# Editing a nanobody against a DUF1659 domain

The site on this target, a DUF1659 domain-containing protein from Veillonellaceae, poses a problem of mixed chemistry. Small and hydrophobic side chains on a helix lie among polar ones, beside strand methionines and positively charged loops. A binder has to cover nonpolar surface while accommodating neighbors that favor water or a polar partner.

Target sequence: MKGGDRMRTQQVSAKMKVIMNRDGKSRTFTMSKLRSGAEAANVYTAAKAVSALQKGDLAAVHMVVDTKIEA

Starting nanobody (VHH): QVQLVESGGGLVQPGGRLRLSCAASGFTSSIFLMQWYRQSPGTERELVAAILIDFGYADYGDSVKGRFTISRDNAKTTVYLEMNSLKPEDTATYYCSAWAGTREYWGRGTQVTVSS

Folding the sequences together gives this model.
């Protein structure tokens, strides 16, 4: 990439997707407005809390980050 | 120093309601998750409600869903548990916890007793 130090990135938004299994059924919870720079360990801890409340087995946690690239 | 202080517990009749508060102070890292747990003698501690502070997302254990509501103040330093339609089986010590940084912090608990 030419001029890499002239390209800027800005995290526009982030969301967390919590995928869990309960009674043989897959359930996905998506939470918007994840704070900029959220640590993966904290996101995982939050996802475990959600799955515990739903009495599901946590299957996967995704952090989905929308990043703007500007010249 | 970090503190979580619960208040609002007490004795109430079945069908009654209470509002618990958990005030957080002294935190140097942002709190991202606050939870209410409860425990009766001879039982395991039960996760009752959780709120993801920055999202305002709340969720509940099946046994309290529809009767309890967790919320936060605008400053995000106090979390509440509104408890309605209380039953004898809700009798327990209620504990507040908070996750900040890589650590979980706990309050000392407040007693809720639901009895005729």

All structures and binding outcomes here are predictions, with no experiment behind them. Residues are numbered sequentially along each chain, not by an antibody scheme. Edits are always in the binder, and each mutant is built on and compared with the incumbent, the best design so far.

## F32N

Q: What does F32N do to predicted binding?

A: Decline. The binder's Phe32, in CDR1, rests against Asn42 and Thr45 on the target helix. Asparagine could in principle hydrogen-bond there, but the mutant has no reliable pose, suggesting that the ring's broad surface matters.

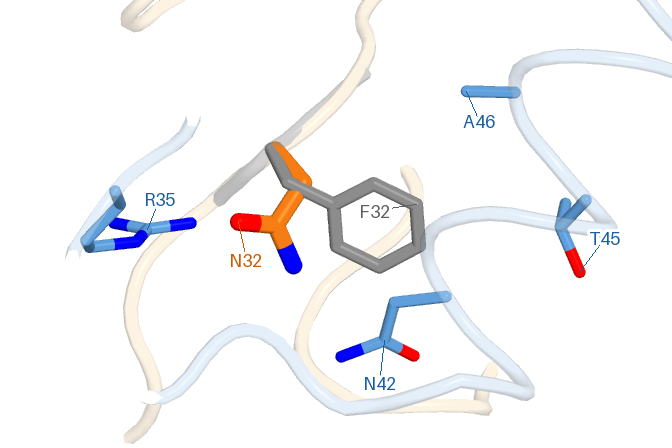
F32N laid onto the incumbent's pose near target Arg35, Asn42, Thr45 and Ala46, with the old side chain gray, the new one orange and target residues blue. Dashes in these pictures mark polar contacts in a single prediction; the text counts only contacts that most of the models share.

## L33G

Q: Up, down or flat: predicted binding after L33G?

A: Down. Leu33 of CDR1 covers the target's Ala49, and with glycine the docking becomes uncertain. Removing the side chain probably leaves a gap and may loosen the loop.

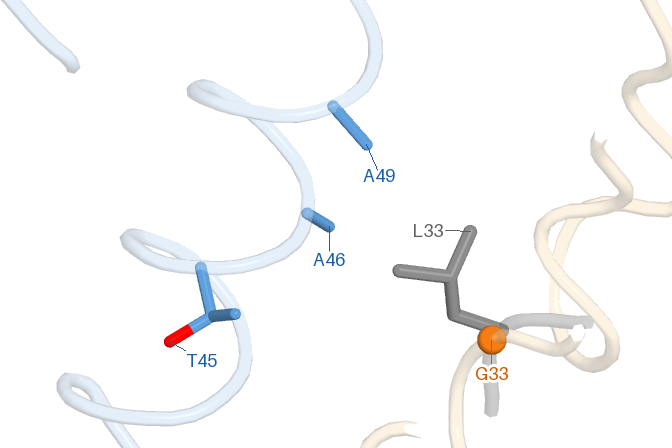
L33G with target Thr45, Ala46 and Ala49.

## A50V/D54L

Q: What is the call on A50V/D54L: keep, cut or indifferent?

A: Keep; predicted binding improves, and this becomes the incumbent. In CDR2, Ala50 only grazes the target's Leu53, whereas valine sits against it. Asp54 gives up its salt bridge to target Arg35, and the replacing leucine meets target Leu34. Added hydrophobic contact seems to outweigh the lost charge pair, though neither edit can be credited alone.

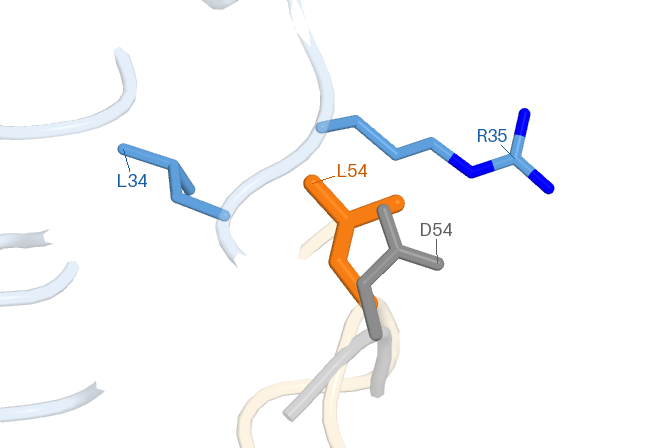
D54L with target Leu34 and Arg35.

## F32T/L52V

Q: Any binding benefit from F32T/L52V?

A: None; the pair is a predicted liability. Binder Phe32 lies on target Asn42 and Thr45, and Leu52 of CDR2 on target Ala46. The mutant cannot be placed with confidence. Both replacements are shorter and may fail to reach the helix.

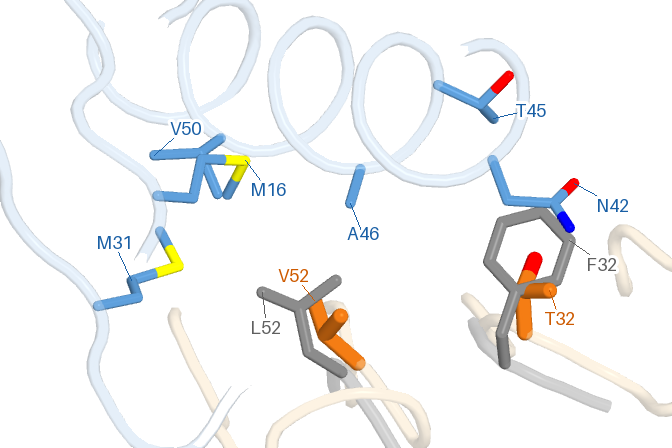
F32T/L52V with target residues including Asn42, Thr45, Ala46 and Val50.

## F55N/D59N

Q: How would you sum up the predicted effect of F55N/D59N?

A: Steep decline. In CDR2, Phe55 nestles among the target's Met16, Met31 and Leu34, while Asp59 touches target Leu53 and hydrogen-bonds to Gln54. No dependable complex emerges. A polar amide facing that greasy cluster is the likelier culprit, but the edits are not separated.

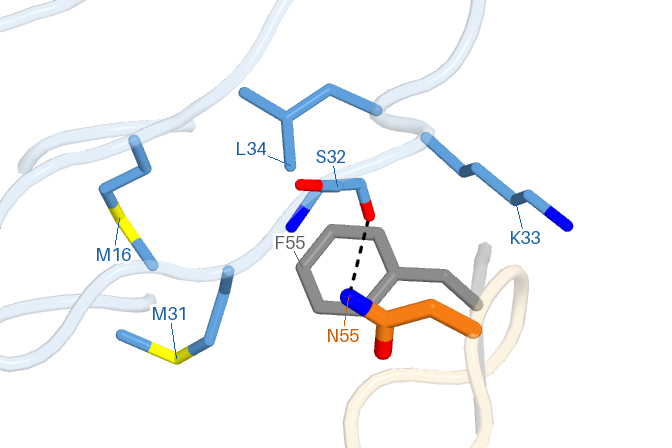
F55N with target residues including Met16, Met31 and Leu34.

## L54E

Q: Does predicted binding go up, down or stay flat with L54E?

A: Down. Glutamate restores a negative charge near the target's Arg35, but replaces the leucine that touches target Leu34, and the pose is left unresolved. A nearby arginine is apparently not reason enough to put an acid here.

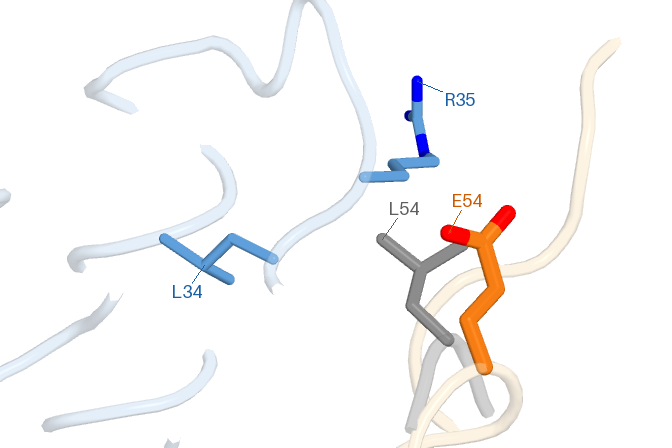
L54E with target Leu34 and Arg35.

## W99L

Q: Keep, cut or indifferent on W99L?

A: Cut; predicted binding worsens sharply. Trp99 in CDR3 leans on the target's Thr45, and the leucine mutant finds no convincing fit. Leucine is also hydrophobic, so the indole's size and flat shape probably count.

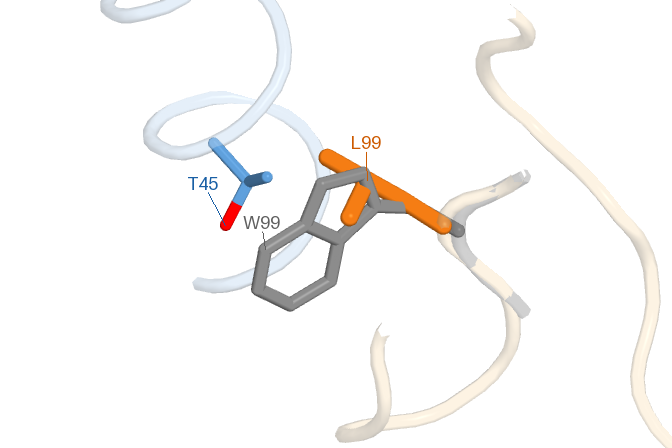
W99L laid onto the incumbent's pose beside target Thr45.

## F32L

Q: Does binding gain anything from F32L?

A: No, it is a severe predicted liability. Leucine keeps the nonpolar character of the binder's Phe32, yet no trustworthy pose results. Covering target Asn42 and Thr45 appears to take more than hydrophobicity, perhaps the flat face of a ring.

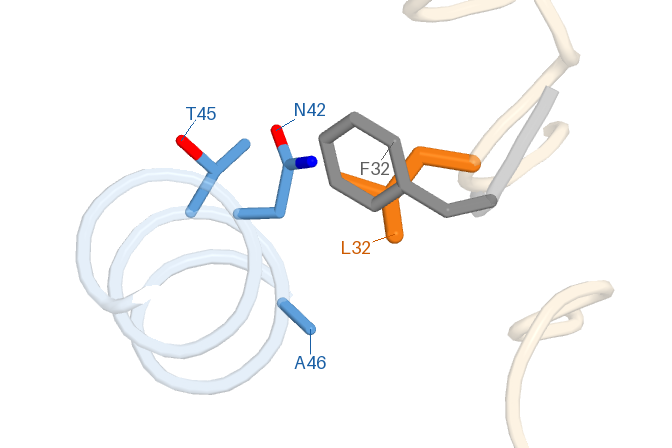
F32L with target Asn42, Thr45 and Ala46.

## F55S/Y57R

Q: In brief, what is the predicted consequence of F55S/Y57R?

A: Major decline. Phe55 and Tyr57 of CDR2 both touch the target's Met31, with Phe55 also reaching Met16 and Leu34. Without them, the binder's placement is unclear. Serine likely leaves the cluster bare, and arginine may be unwelcome near positively charged target loops.

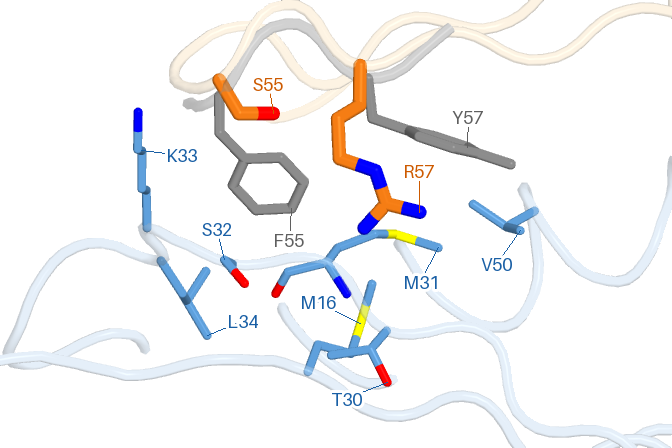
F55S/Y57R laid onto the incumbent's pose near target residues including Met16, Met31, Lys33 and Leu34.

## L54V

Q: Up, down or flat for computed binding with L54V?

A: Down. The binder's Leu54 reaches target Leu34, while the valine mutant lacks a well-defined pose. Valine is shorter and branches nearer the backbone. Together with L54E, this suggests that leucine's shape matters as well as its lack of charge.

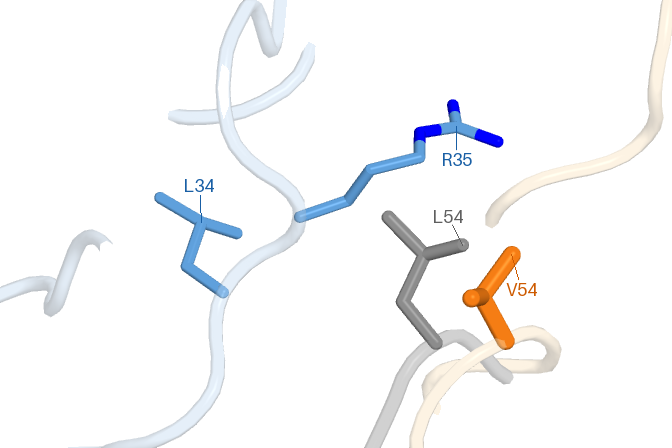
L54V with target Leu34 and Arg35.

## L33W/F55L

Q: Is L33W/F55L one to keep, cut or shrug at?

A: Cut; predicted binding is far weaker, and no firm docking is found. Tryptophan may crowd the spot where binder Leu33 meets target Ala49, while leucine may underfill the place of Phe55 among target Met16, Met31 and Leu34. Either could be responsible.

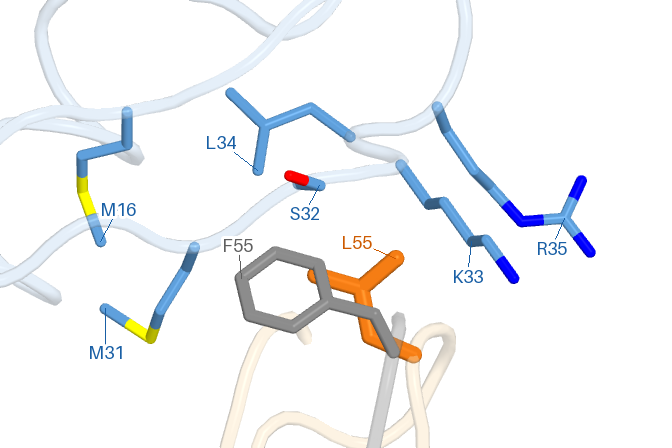
F55L with target residues including Met16, Met31 and Leu34.

## Q35L

Q: Any benefit to binding from Q35L?

A: Yes, a predicted benefit, and Q35L joins the incumbent. Like the glutamine before it, this CDR1 leucine only brushes the target's Ala49. The new contacts arise elsewhere: binder Leu33 gains target Thr45, and framework Leu47 gains target Ala52. The effect may be indirect, with a nonpolar residue helping its neighbors settle onto the helix.

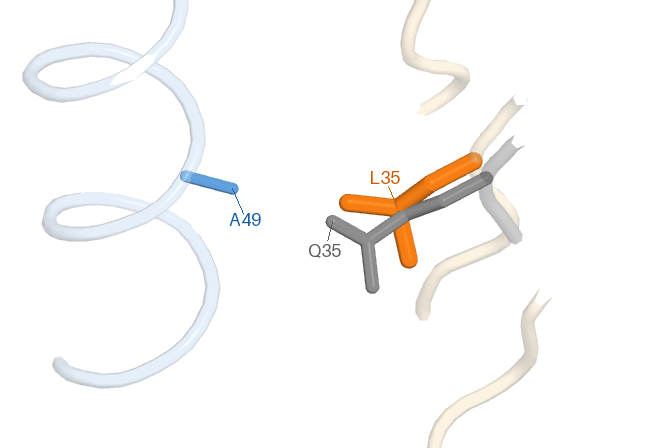
Q35L with target Ala49.

## F32N/L52F

Q: What is the short verdict on predicted binding for F32N/L52F?

A: Sharp decline. Binder Asn32 touches and hydrogen-bonds to target Asn42 but lacks the Thr45 contact of Phe32. Binder Leu52, by now resting on the target's Val50, becomes a phenylalanine that also reaches Met31, Ala46 and Ala49. Binder Tyr57 gains a hydrogen bond to the target's Ser32 backbone, while binder Leu33 loses Ala49.

Extra contacts evidently do not guarantee a better design. F32N was already unfavorable alone, so the share owed to L52F is unknown.

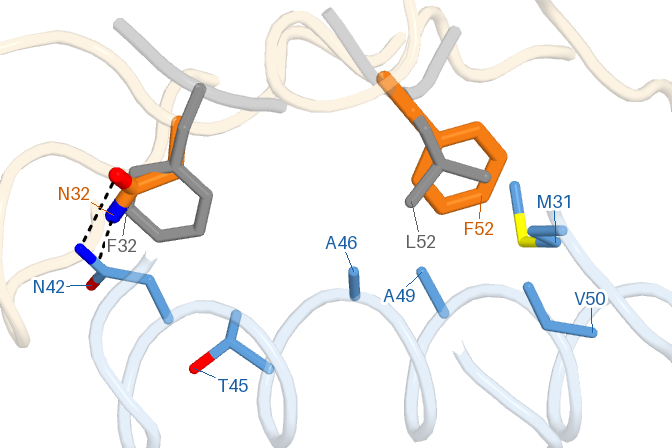
F32N/L52F with target Met31, Asn42, Thr45, Ala46, Ala49 and Val50.

## F32Q/F55M

Q: Which way does predicted binding move with F32Q/F55M: up, down or neither?

A: Far down. The binder loses one ring from target Asn42 and Thr45 and another from Met16, Met31 and Leu34, and its position becomes doubtful. Flexible chains, even a nonpolar methionine, seem poor substitutes for this pair of rigid rings.

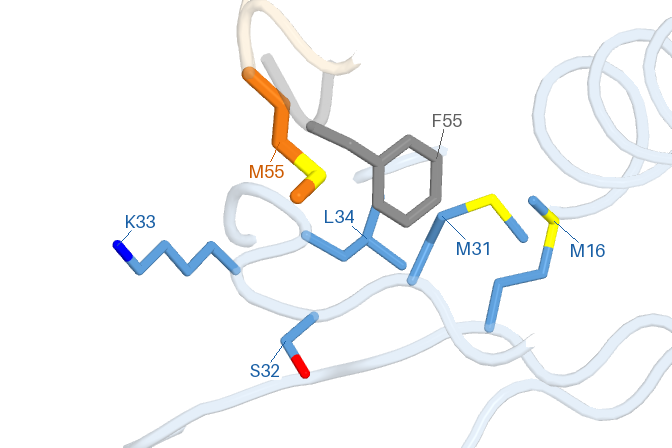
F55M laid onto the incumbent's pose near target residues including Met16, Met31 and Leu34.

## L54M/F55R

Q: Your call on L54M/F55R: keep, cut or indifferent?

A: Cut; predicted binding drops heavily. In the incumbent, Leu54 now touches target Asn42 and makes a backbone-to-backbone hydrogen bond with Arg35; methionine merely skims Arg35. Binder Arg55 abandons the hydrophobic cluster to lie against target Lys33 and hydrogen-bond to its backbone. Binder Leu33 and Leu47 also lose target Ala49 and Ala52, respectively, hinting that changes in CDR2 unsettle the wider interface.

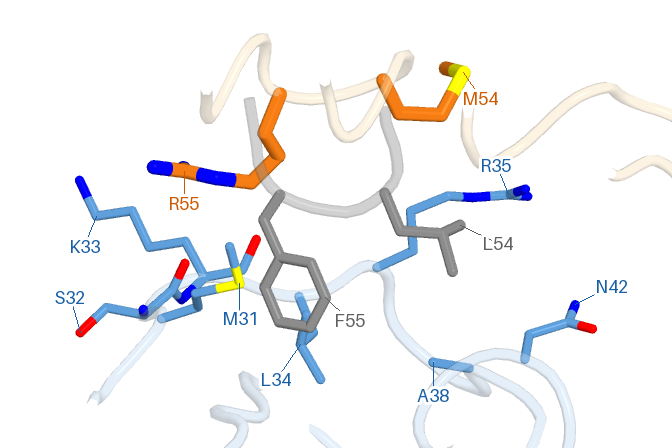
L54M/F55R with target residues including Met31, Lys33, Leu34, Arg35 and Asn42.

## F32G

Q: Is there a binding benefit in F32G?

A: None; it is a large predicted liability. Glycine offers no side chain to cover target Asn42 and Thr45, and no credible pose is obtained. As with the other replacements of binder Phe32, the missing ring is the simplest explanation.

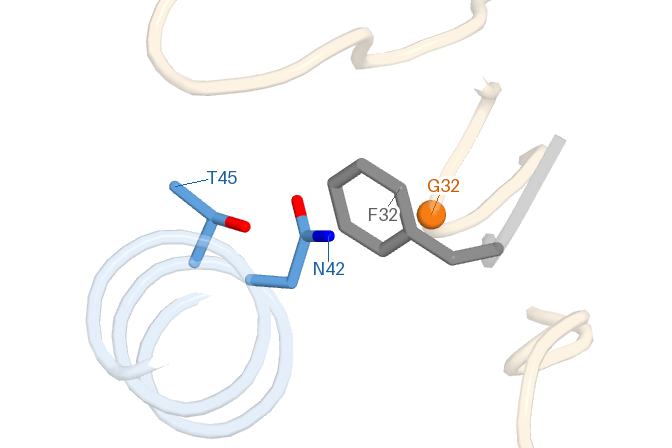
F32G with target Asn42 and Thr45.

## D59L

Q: In a word or two, what is the predicted effect of D59L?

A: Large improvement, making this the incumbent. Binder Asp59 touches target Leu53 and hydrogen-bonds to Gln54. Leucine forfeits that bond but lies against both Val50 and Leu53 of the target, plausibly a better match than a charge beside nonpolar surface.

Elsewhere, binder Leu33 trades target Ala49 for Ala46, framework Glu46 forms a salt bridge with target Lys55, and binder Tyr57 hydrogen-bonds to the target's Ser32 backbone. Some of the gain may come from this reseating.

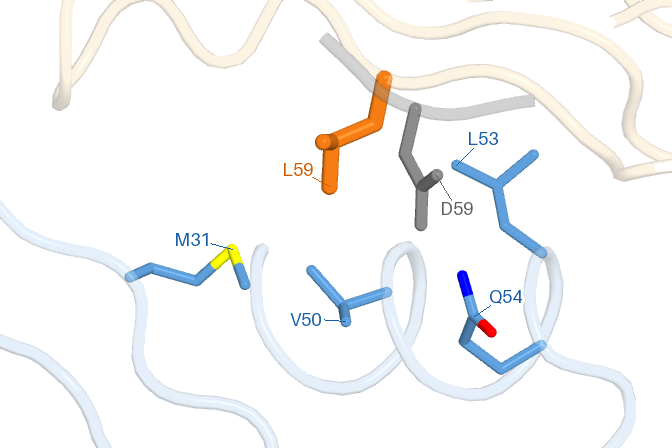
D59L with target Met31, Val50, Leu53 and Gln54.

## L35F

Q: Up, down or flat: modelled binding after L35F?

A: Down, by a lot. Phenylalanine makes real contact with target Ala49, which binder Leu35 hardly reaches. However, binder Leu47 loses its own contact with Ala49, and the salt bridge from binder Glu46 to target Lys55 disappears. The ring may wedge the framework away from the target.

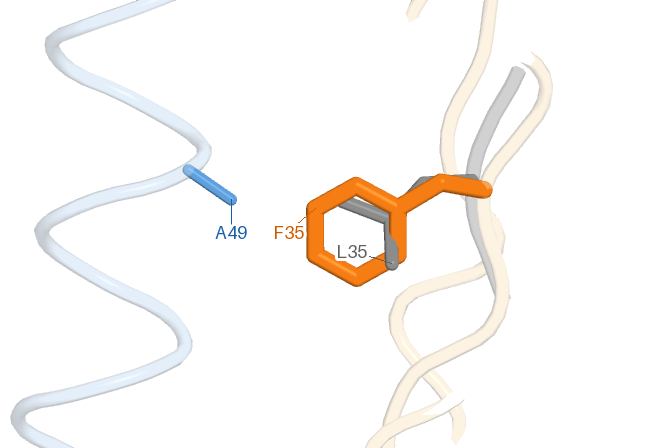
L35F with target Ala49.

## L33I/L52W

Q: Keep, cut or indifferent for L33I/L52W?

A: Cut; predicted binding is much worse. Binder Leu33 fits against target Thr45 and Ala46, and binder Leu52 against target Val50. The mutant's docking is too uncertain to interpret. Isoleucine's different branching or tryptophan's bulk could each spoil a close fit.

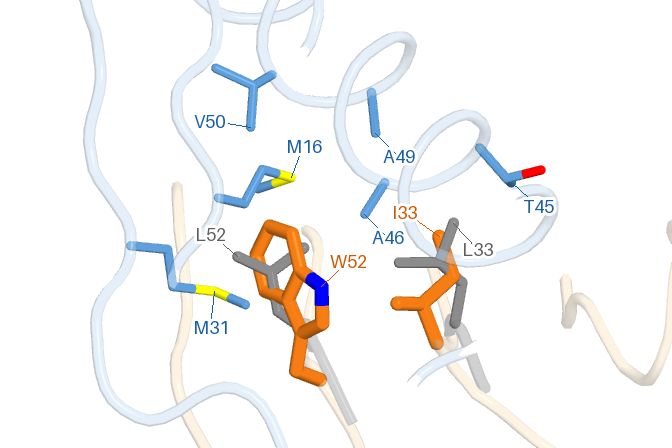
L33I/L52W with target residues including Thr45, Ala46, Ala49 and Val50.

## What this target wants

The best design overall carries Q35L/A50V/D54L/D59L. It has a confidently modelled interface and is predicted to bind far better than the starting nanobody.

Final sequence: QVQLVESGGGLVQPGGRLRLSCAASGFTSSIFLMLWYRQSPGTERELVAVILILFGYALYGDSVKGRFTISRDNAKTTVYLEMNSLKPEDTATYYCSAWAGTREYWGRGTQVTVSS

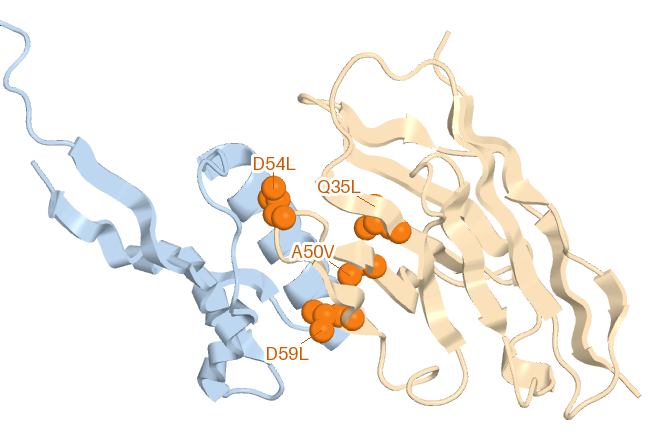
The final complex, with the target pale blue, the binder pale orange and side chains that differ from the start as orange spheres.

The predictions favor aromatic anchors on the binder: Phe32 against target Asn42 and Thr45, Trp99 against Thr45, and Phe55 among Met16, Met31 and Leu34. Every mutant that replaces one fares worse, although Phe55 is only ever changed alongside another residue.

Around these, they favor medium-sized aliphatic side chains. Binder Leu33 covers target Thr45 and Ala46, while binder Leu47, Val50, Leu52 and Leu59 together cover target Ala49, Val50 and Leu53. At binder position 54, leucine outperforms glutamate and valine, and finally rests on target Asn42 and Val43. At position 35, it does better than glutamine or phenylalanine despite little direct contact.

The modelled polar links run from the binder's Ile53 and Leu54 backbone to target Arg35, from Tyr57 to the target's Ser32 backbone, and from Glu46 to target Lys55.

The predictions argue against shrinking the aromatic anchors, stripping the side chain from binder position 33, placing acids at 54 or 59, and adding a ring at 35. A new hydrogen bond or contact seems to help only when the surrounding fit survives.